Variants of an antibody Fv against a cupin domain protein

The starting design is an antibody Fv modelled against a patch of strands and loops on a cupin domain protein from Negativicutes. Structures and changes in binding are computed predictions, and none has been checked by experiment.

Target: MLEPIIRKNAFGGKGEVTLRPLLTDEQKNEKIQMYAEVTIPEGASLGIHWHRGNAESYYILAGTGLYTDDGKTYEVHASDTTYCADGHCHGLENTGDGDLKFMALIIPS

Starting design: VH: QVQLVQSGAEVKKPGSSVKVSCKASGGFSIDDGIHWVRQAPGQGLEWIGRILPYNDDTNYNQKFKGRATITADKSTSTAYMELSSLRSEDTAVYYCARKLLLRGILFYYWGQGTLVTVSS VL: QIQLTQSPSSLSASVGDRVTITCSASSSVYNIYWYQQKPGKAPKAWIYYTNNLLSGVPSRFSGSGSGTDYTLTISSLQPEDFATYYCQQGQGKVRTFGGGTKVEIK

Folding the sequences together gives this model.
Amino acid sequence: MLEPIIRKNAFGGKGEVTLRPLLTDEQKNEKIQMYAEVTIPEGASLGIHWHRGNAESYYILAGTGLYTDDGKTYEVHASDTTYCADGHCHGLENTGDGDLKFMALIIPS
Amino acid sequence: QVQLVQSGAEVKKPGSSVKVSCKASGGFSIDDGIHWVRQAPGQGLEWIGRILPYNDDTNYNQKFKGRATITADKSTSTAYMELSSLRSEDTAVYYCARKLLLRGILFYYWGQGTLVTVSS
Amino acid sequence: QIQLTQSPSSLSASVGDRVTITCSASSSVYNIYWYQQKPGKAPKAWIYYTNNLLSGVPSRFSGSGSGTDYTLTISSLQPEDFATYYCQQGQGKVRTFGGGTKVEIK
């Protein structure tokens, strides 16, 4: 089991976000940059950040968030999927009651 | 049309406890909690805490440190807020509230309020 | 936890006046939410995500702001706008309200 990573004020966001990596470097095999379960506590956030040389998808497991996609915002809920392409930016704020949990996948371009 | 229906007004003595109920017609939300907010006469709104009924996860305003207990009965779709060791400054209207989808943390649904009077 | 300070605590204005209510946060927040409350009634949801009006809220109302400084504006005050207005935030696990602004109309 890989150790959880705690990120305080990730990308200029609020609070502490926990990442639980799911794959070893060998399993990523240069085709996956990150595959992790992410937890954003109630009222916390991942700040707006750019993807350069990669793309990122979130799959929402539980909770409610406000997702920012190149400056446009919309709510996300369980079973929703997001995609931030290479050269674009996104962020995610927990606007729900309780934890916001999602899978994050980063793929190199 | 109110979807949150609260129990009636109560008069209590200092040092006692009160338990206010809030029935969610149509059932609890899977994703959103039941929140409790109070308002003393002539005063502003004060958040007490909330419960997520499906996993009983609770969160409280520290001001109510050990005095407030929020519970839920899924079989009756009813949330409860119990406040112990009552003082005269606990005299207030107590509201339950719930969010609306796509409106952030905004409480859209409010119960009618329950007046709790604490007097000697 | 983040404190919200509303200003003014009360005001009196004439029908047709432009009214501005401020909500200042003790540290930066992403959004502020607003409620209208009339005497003897539960608060009513009014504005969500800083500047979005709930259905049925007259277009003379608007919200704006960012960071620590937010406003609710009534462009042309009407008699039915007599109420107390509260701002709210929920960053962190605790929800906090501003102290309220009572609007009185002559």
């Amino acid at each position: 089991m890989l150790e959880p990573i705690i990120r305080k004020n990730a990308f200029g966001g609020k609070g502490e976000v926990t990442l639980r990596p799911l794959l070893t470097d060998e399993q990523k095999n240069e085709k996956i940059q990150m595959y992790a379960e992410v937890t954003i506590p109630e009222g916390a956030s991942l700040g707006i950040h750019w993807h350069r040389g990669n793309a990122e998808s979130y799959y929402i497991l539980a909770g409610t968030g406000l997702y920012t996609d190149d400056g446009k915002t919309y709510e996300v809920h369980a079973s929703d999927t997001t995609y931030c392409a290479d050269g674009h930016c996104h962020g995610l704020e927990n606007t729900g009651d309780g934890d916001l949990k999602f899978m994050a996948l980063i793929i190199p371009s | 049309q109110v979807q949150l229906v609260q129990s009636g007004a109560e008069v209590k003595k200092p040092g006692s406890s009160v338990k206010v109920s809030c029935k969610a017609s149509g059932g609890f939300s899977i994703d959103d909690g039941i929140h409790w907010v109070r308002q003393a006469p002539g005063q502003g709104l004060e958040w007490i805490g909330r419960i997520l009924p499906y996993n009983d996860d609770t969160n409280y305003n520290q001001k109510f440190k050990g005095r407030a207990t929020i519970t839920a009965d899924k079989s009756t779709s009813t949330a409860y807020m119990e406040l112990s060791s009552l003082r005269s400054e606990d005299t207030a209207v107590y509201y339950c509230a719930r969010k609306l989808l796509l409106r952030g943390i905004l409480f859209y649904y409010w119960g009618q309020g329950t007046l709790v009077t604490v007097s000697s | 936890q983040i404190q919200l300070t509303q200003s003014p605590s009360s005001l009196s204005a004439s029908v047709g006046d432009r009214v501005t209510i401020t909500c200042s946060a003790s540290s930066s927040v992403y959004n502020i939410y607003w409620y209208q409350q009339k005497p003897g009634k539960a608060p009513k949801a009014w504005i969500y995500y800083t500047n979005n009006l709930l259905s049925g809220v007259p277009s003379r109302f608007s919200g704006s702001g960012s960071g620590t400084d937010y406003t609710l504006t009534i462009s042309s005050l009407q008699p039915e706008d007599f109420a107390t207005y509260y701002c709210q935030q929920g960053q962190g696990k605790v929800r906090t309200f501003g102290g309220g602004t009572k609007v009185e109309i002559k």

HC and LC denote the binder's heavy and light chains, each numbered sequentially. HC CDR3 lies over target Glu75, on a strand, and the nearby His77 and Thr95. HC Arg50 forms a salt bridge with target Glu42, and LC Arg95 pairs with both Glu42 and Asp97, which sit in loops. LC Tyr30 rests against target Ser45 and Glu93. This design is the first baseline.

Step 1. HC Leu101 to Gly removes a CDR3 side chain that rests on target His77. Predicted binding is weaker. The variant cannot be placed reliably, so lost packing or a looser loop is only a possible cause.

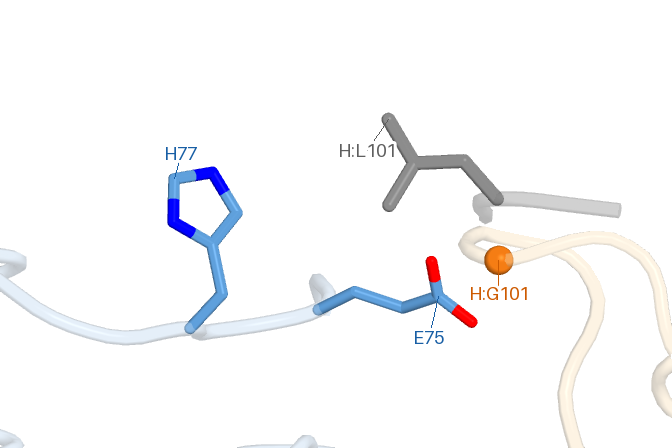
HC Leu101 to Gly, with the old side chain in gray, the new residue in orange, and target Glu75 and His77 in blue. In every panel, a dashed line is a polar contact in that particular model; the text counts only contacts that most of the models share.

Step 2. HC Leu102 to Ile alters the next residue, which lies against target Glu75 and hydrogen bonds to it through the backbone. The variant is expected to be a much weaker binder. No dependable pose emerges, but branching close to the main chain may disturb the loop.

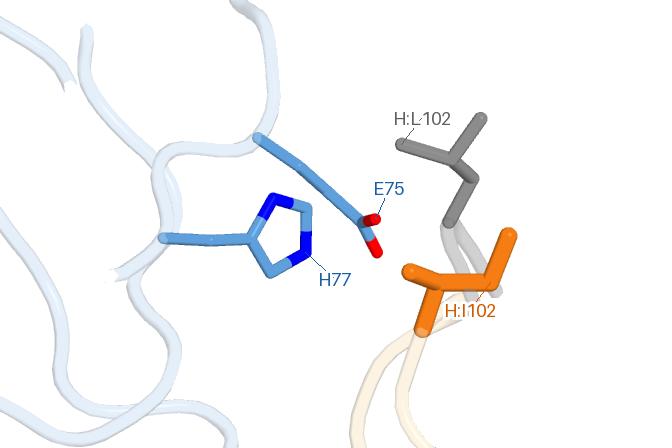
HC Leu102 to Ile, with target Glu75 and His77.

Step 3. HC Gly33 to Arg adds a long, basic side chain in CDR1, where the backbone hydrogen bonds to target Asp97. This is predicted to weaken binding greatly. The new geometry is uncertain; despite the complementary charge, arginine may simply lack room.

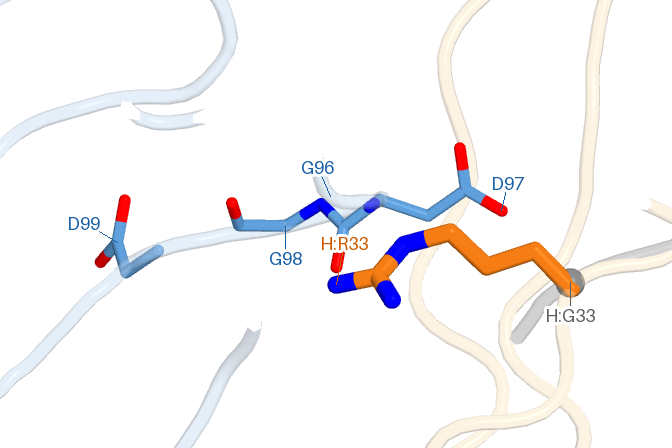
HC Gly33 to Arg, laid onto the earlier design's pose, with target Gly96, Asp97, Gly98 and Asp99.

Step 4. HC Ile105 to Arg replaces a hydrophobic CDR3 residue that touches target Thr95. The mutation is expected to enhance affinity and joins the baseline. Arginine keeps the Thr95 contact, while HC Asn59 gains a hydrogen bond to target Glu42 and LC Gln91 meets target Lys14. A flexible, positive side chain probably suits these acidic surroundings.

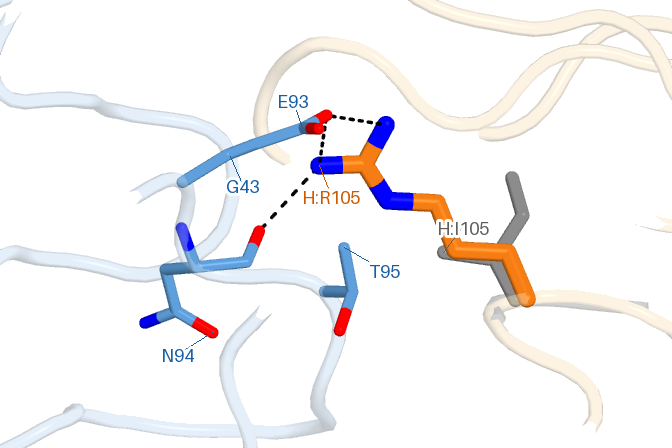
HC Ile105 to Arg, with target Gly43, Glu93, Asn94 and Thr95.

Step 5. LC Tyr49 to Phe removes the hydroxyl from a CDR2 residue that sits against target Leu66, Glu75 and Thr95 and hydrogen bonds to Glu75. Predicted binding is much weaker. The complex is poorly defined, though this baseline may depend on that hydrogen bond.

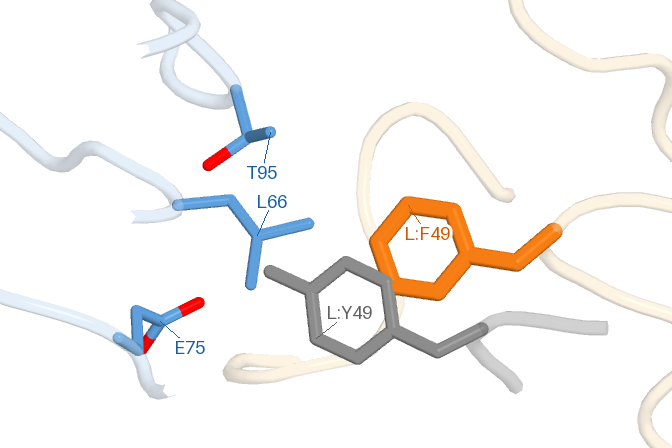
LC Tyr49 to Phe, with target Leu66, Glu75 and Thr95.

Step 6. HC Arg103 to Leu takes the charge from a CDR3 residue that only grazes target Glu75 in this baseline. It is expected to reduce affinity. Leucine makes equally little contact, although HC Lys99 gains a hydrogen bond to the target Thr95 backbone. Arginine may contribute longer-range attraction to the acidic surface.

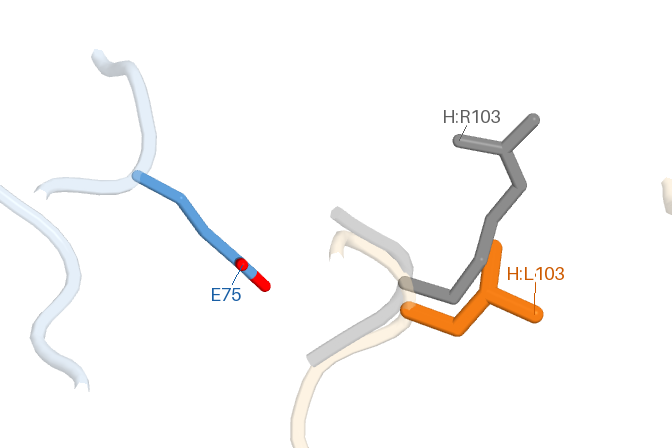
HC Arg103 to Leu, with target Glu75.

Step 7. HC Leu101 to Gly again removes the side chain touching target His77, now with HC Arg105 present. The variant is expected to be a stronger binder and becomes the baseline. Glycine only brushes target Thr64, HC His35 loses its packing against target Asp97, and HC Leu102 loses its backbone bond to target Glu75. These contacts do not explain the gain. The contrast with step 1 suggests that glycine's flexibility helps once Arg105 is in the loop.

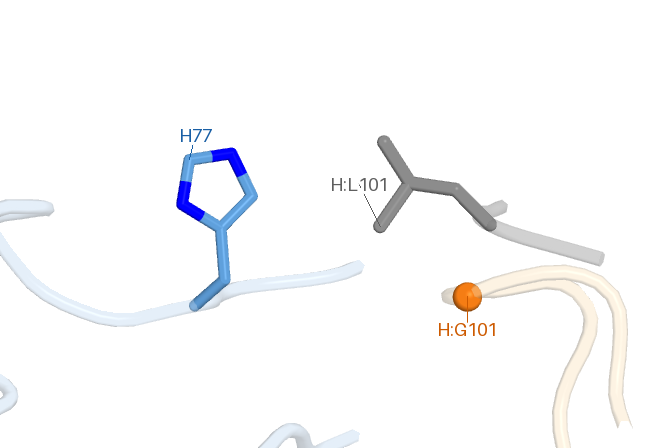
HC Leu101 to Gly, with target His77.

Step 8. HC Gly104 to Asp puts a carboxylate where the CDR3 backbone hydrogen bonds to target Glu75. The change is predicted to weaken binding sharply. Without a trustworthy pose, repulsion from Glu75 and crowding both remain plausible.

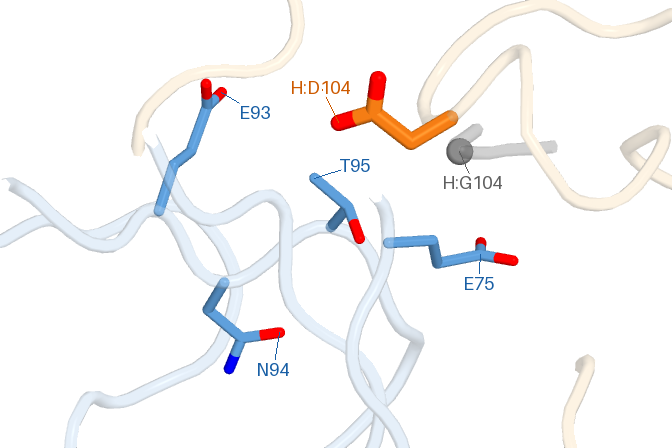
HC Gly104 to Asp, with target Glu75, Glu93, Asn94 and Thr95.

Step 9. HC Gly104 to Ile places a branched, uncharged side chain at the same contact with target Glu75. Predicted binding is far weaker. The pose is again unresolved, but charge alone cannot account for both results at this position.

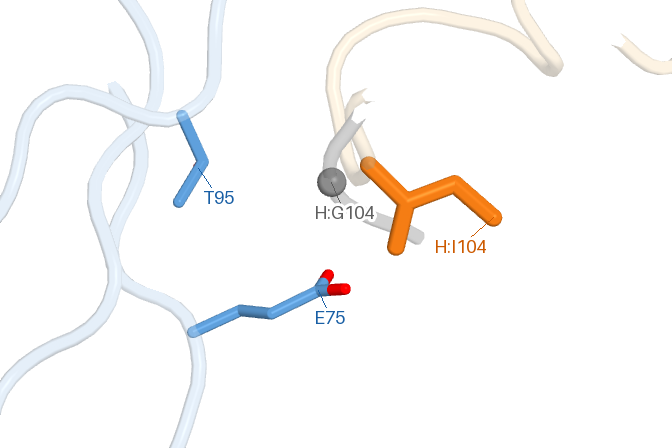
HC Gly104 to Ile, with target Glu75 and Thr95.

Step 10. HC Arg103 to Thr shortens and neutralizes a residue whose backbone now hydrogen bonds to target Glu75. This is expected to reduce affinity greatly. Its new contacts cannot be assigned with confidence. Together with step 6, the result points to a preference for a long, positive side chain.

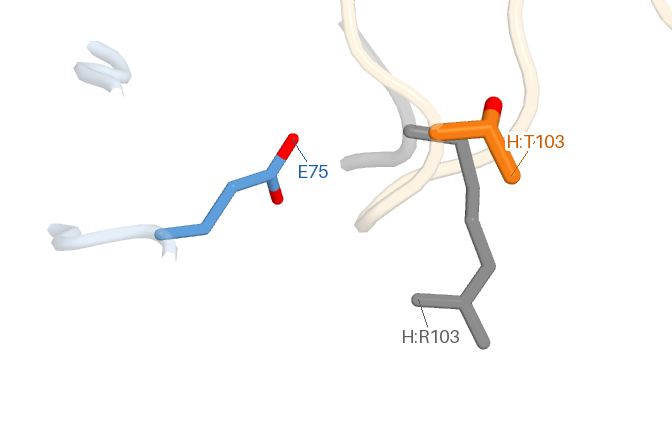
HC Arg103 to Thr, with target Glu75.

Step 11. HC Leu102 to Asn substitutes an amide for a side chain now nestled against target Thr64, Glu75 and His77. The variant is expected to be a far weaker binder. Asparagine retains only marginal contact with Glu75, and the restored packing of HC His35 against target Asp97 apparently cannot replace leucine's nonpolar surface.

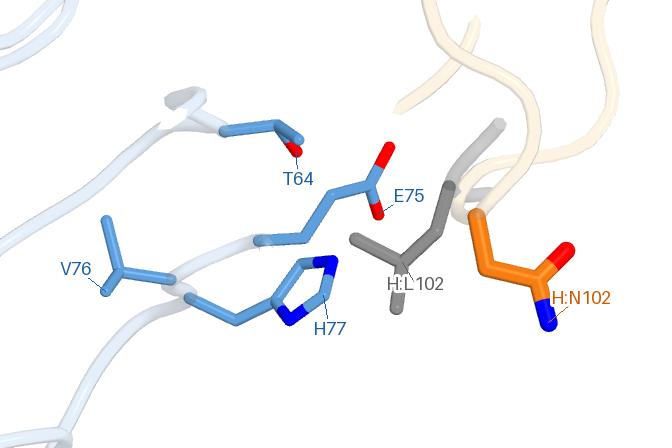
HC Leu102 to Asn, with target Thr64, Glu75, Val76 and His77.

Step 12. HC Gly104 to Ser adds a small polar side chain beside the backbone bond to target Glu75. Predicted binding is much weaker, and no convincing arrangement is found. Three unlike replacements behaving alike suggest a tight space or a backbone conformation that needs glycine.

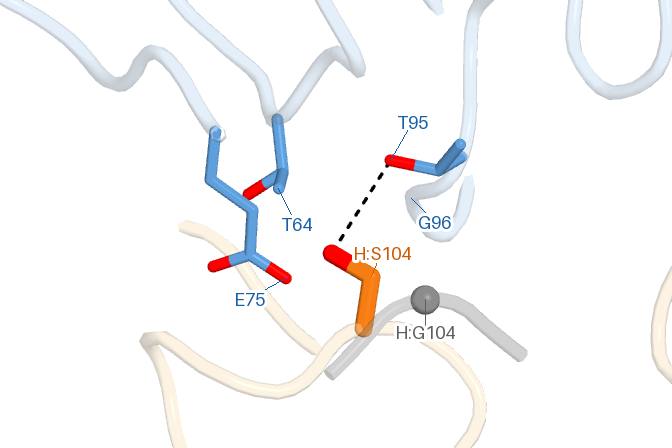
HC Gly104 to Ser, with target Thr64, Glu75, Thr95 and Gly96.

Step 13. HC Asn59 to Arg lengthens a CDR2 residue that hydrogen bonds to target Glu42. The mutation is predicted to weaken binding. Arginine forms a salt bridge with Glu42, and HC Arg50 and Arg105 gain bonds to the target backbone, but hydrogen bonds from LC Tyr49 to target Thr95 and from LC Gly92 to target Gly43 disappear. The new pairing may come at the expense of the light chain's fit.

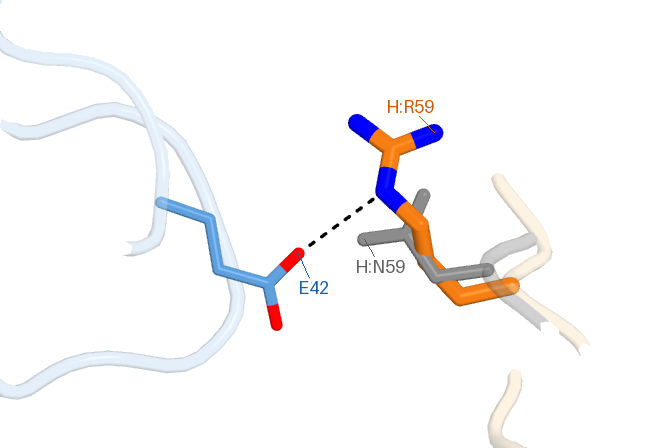
HC Asn59 to Arg, with target Glu42.

Step 14. HC Leu102 to Ile is repeated on the present baseline, where leucine contacts target Thr64, Glu75 and His77. It is expected to reduce affinity. Isoleucine merely skims Glu75 and His77, suggesting that leucine's shape matters as well as its hydrophobicity.

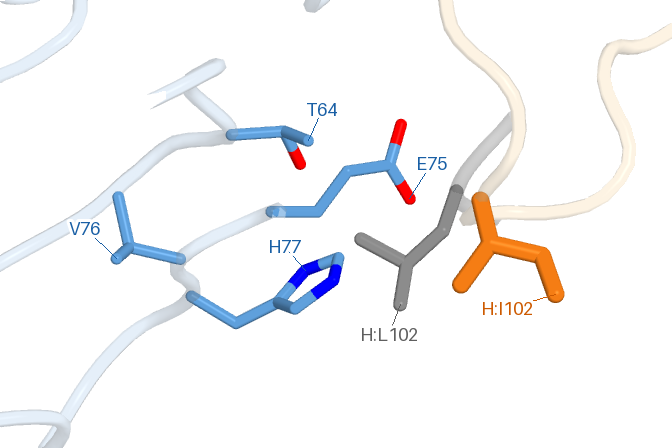
HC Leu102 to Ile, with target Thr64, Glu75, Val76 and His77.

Step 15. HC Leu52 to Lys brings a positive charge to a CDR2 position that leans on target Asp97. Predicted binding is far weaker. Lysine keeps that contact and bonds to the Asp97 backbone, without forming a salt bridge. LC Tyr49 and Gln91 lose hydrogen bonds to target Thr95 and Gly43, respectively. The cost may lie in a poorly paired charge or a shifted light chain.

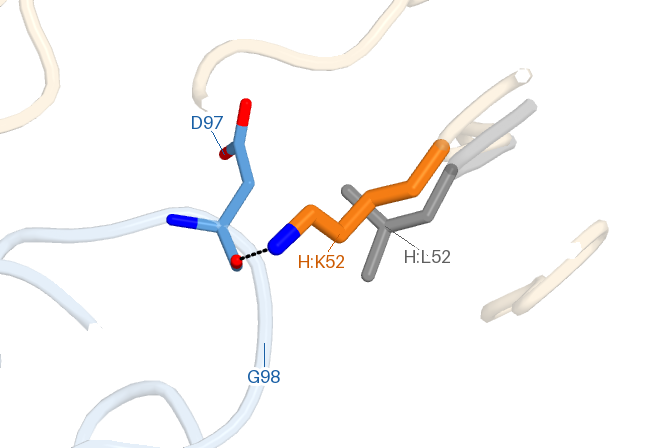
HC Leu52 to Lys, with target Asp97 and Gly98.

Step 16. HC Arg105 to Gln neutralizes a residue that, in this baseline, forms a salt bridge with target Glu42. The variant is expected to be a much weaker binder. Its placement is uncertain, but with glutamine and isoleucine both ranking below arginine, charge and reach probably matter here.

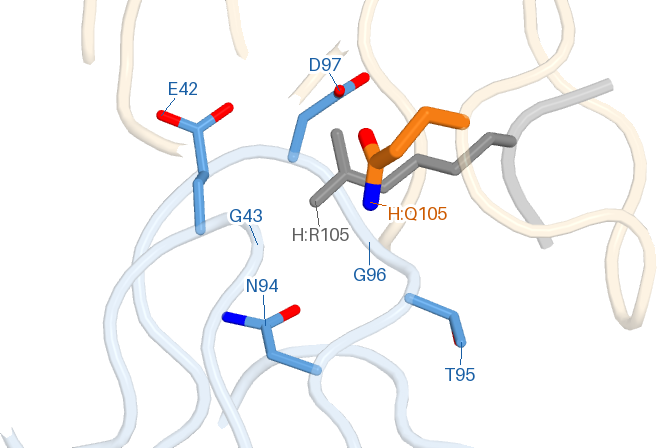
HC Arg105 to Gln, with target Glu42, Thr95, Gly96 and Asp97.

Step 17. LC Tyr49 to Phe again removes the hydroxyl, with tyrosine now touching target Leu66, Glu75 and Thr95 and hydrogen bonding to the latter two. The mutation is predicted to strengthen binding and is kept. Phenylalanine preserves the ring's packing, and HC Arg105 gains a hydrogen bond to the target Gly96 backbone. This baseline differs from that of step 5 only by HC Gly101, which may let CDR3 settle so that the hydroxyl is dispensable.

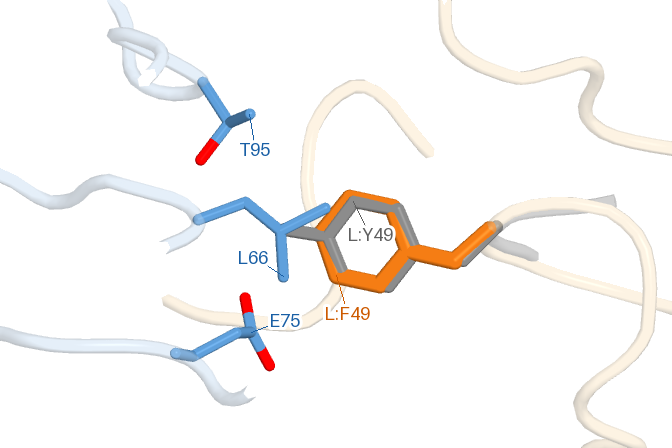
LC Tyr49 to Phe, with target Leu66, Glu75 and Thr95.

The best design combines HC Ile105 to Arg, HC Leu101 to Gly and LC Tyr49 to Phe. Its predicted binding is far stronger than that of the starting design, and its interface is modelled with moderate confidence.

Final design: VH: QVQLVQSGAEVKKPGSSVKVSCKASGGFSIDDGIHWVRQAPGQGLEWIGRILPYNDDTNYNQKFKGRATITADKSTSTAYMELSSLRSEDTAVYYCARKLGLRGRLFYYWGQGTLVTVSS VL: QIQLTQSPSSLSASVGDRVTITCSASSSVYNIYWYQQKPGKAPKAWIYFTNNLLSGVPSRFSGSGSGTDYTLTISSLQPEDFATYYCQQGQGKVRTFGGGTKVEIK

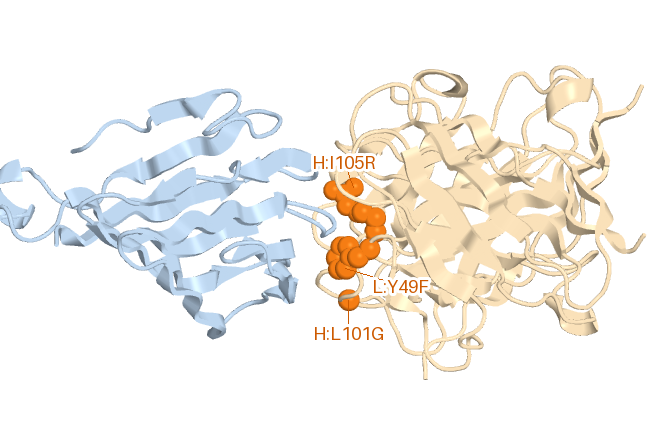
The final complex, with the target in pale blue, the binder in pale orange and side chains that differ from the start as orange spheres.

For this target, the predictions favor an HC CDR3 that presents the backbone of Arg103 and Gly104 to target Glu75, with leucine at HC 102 covering target Thr64, Glu75 and His77, and arginine at HC 105 reaching the backbone of target Thr95 and Gly96. Glycine at HC 101 is favored only with HC Arg105 present, and phenylalanine at LC 49 only after both changes. HC Gly33 and Leu52 are best retained beside target Asp97. HC His35, HC Arg50 and LC Arg95 also engage the acidic loops in the model, although they are not varied.

The predictions disfavor side chains at HC 104, isoleucine or asparagine at HC 102, and loss of arginine at HC 103 or 105. They also argue against adding positive charge merely because the site is acidic: basic residues at HC 33, 52 and 59 are each expected to reduce affinity.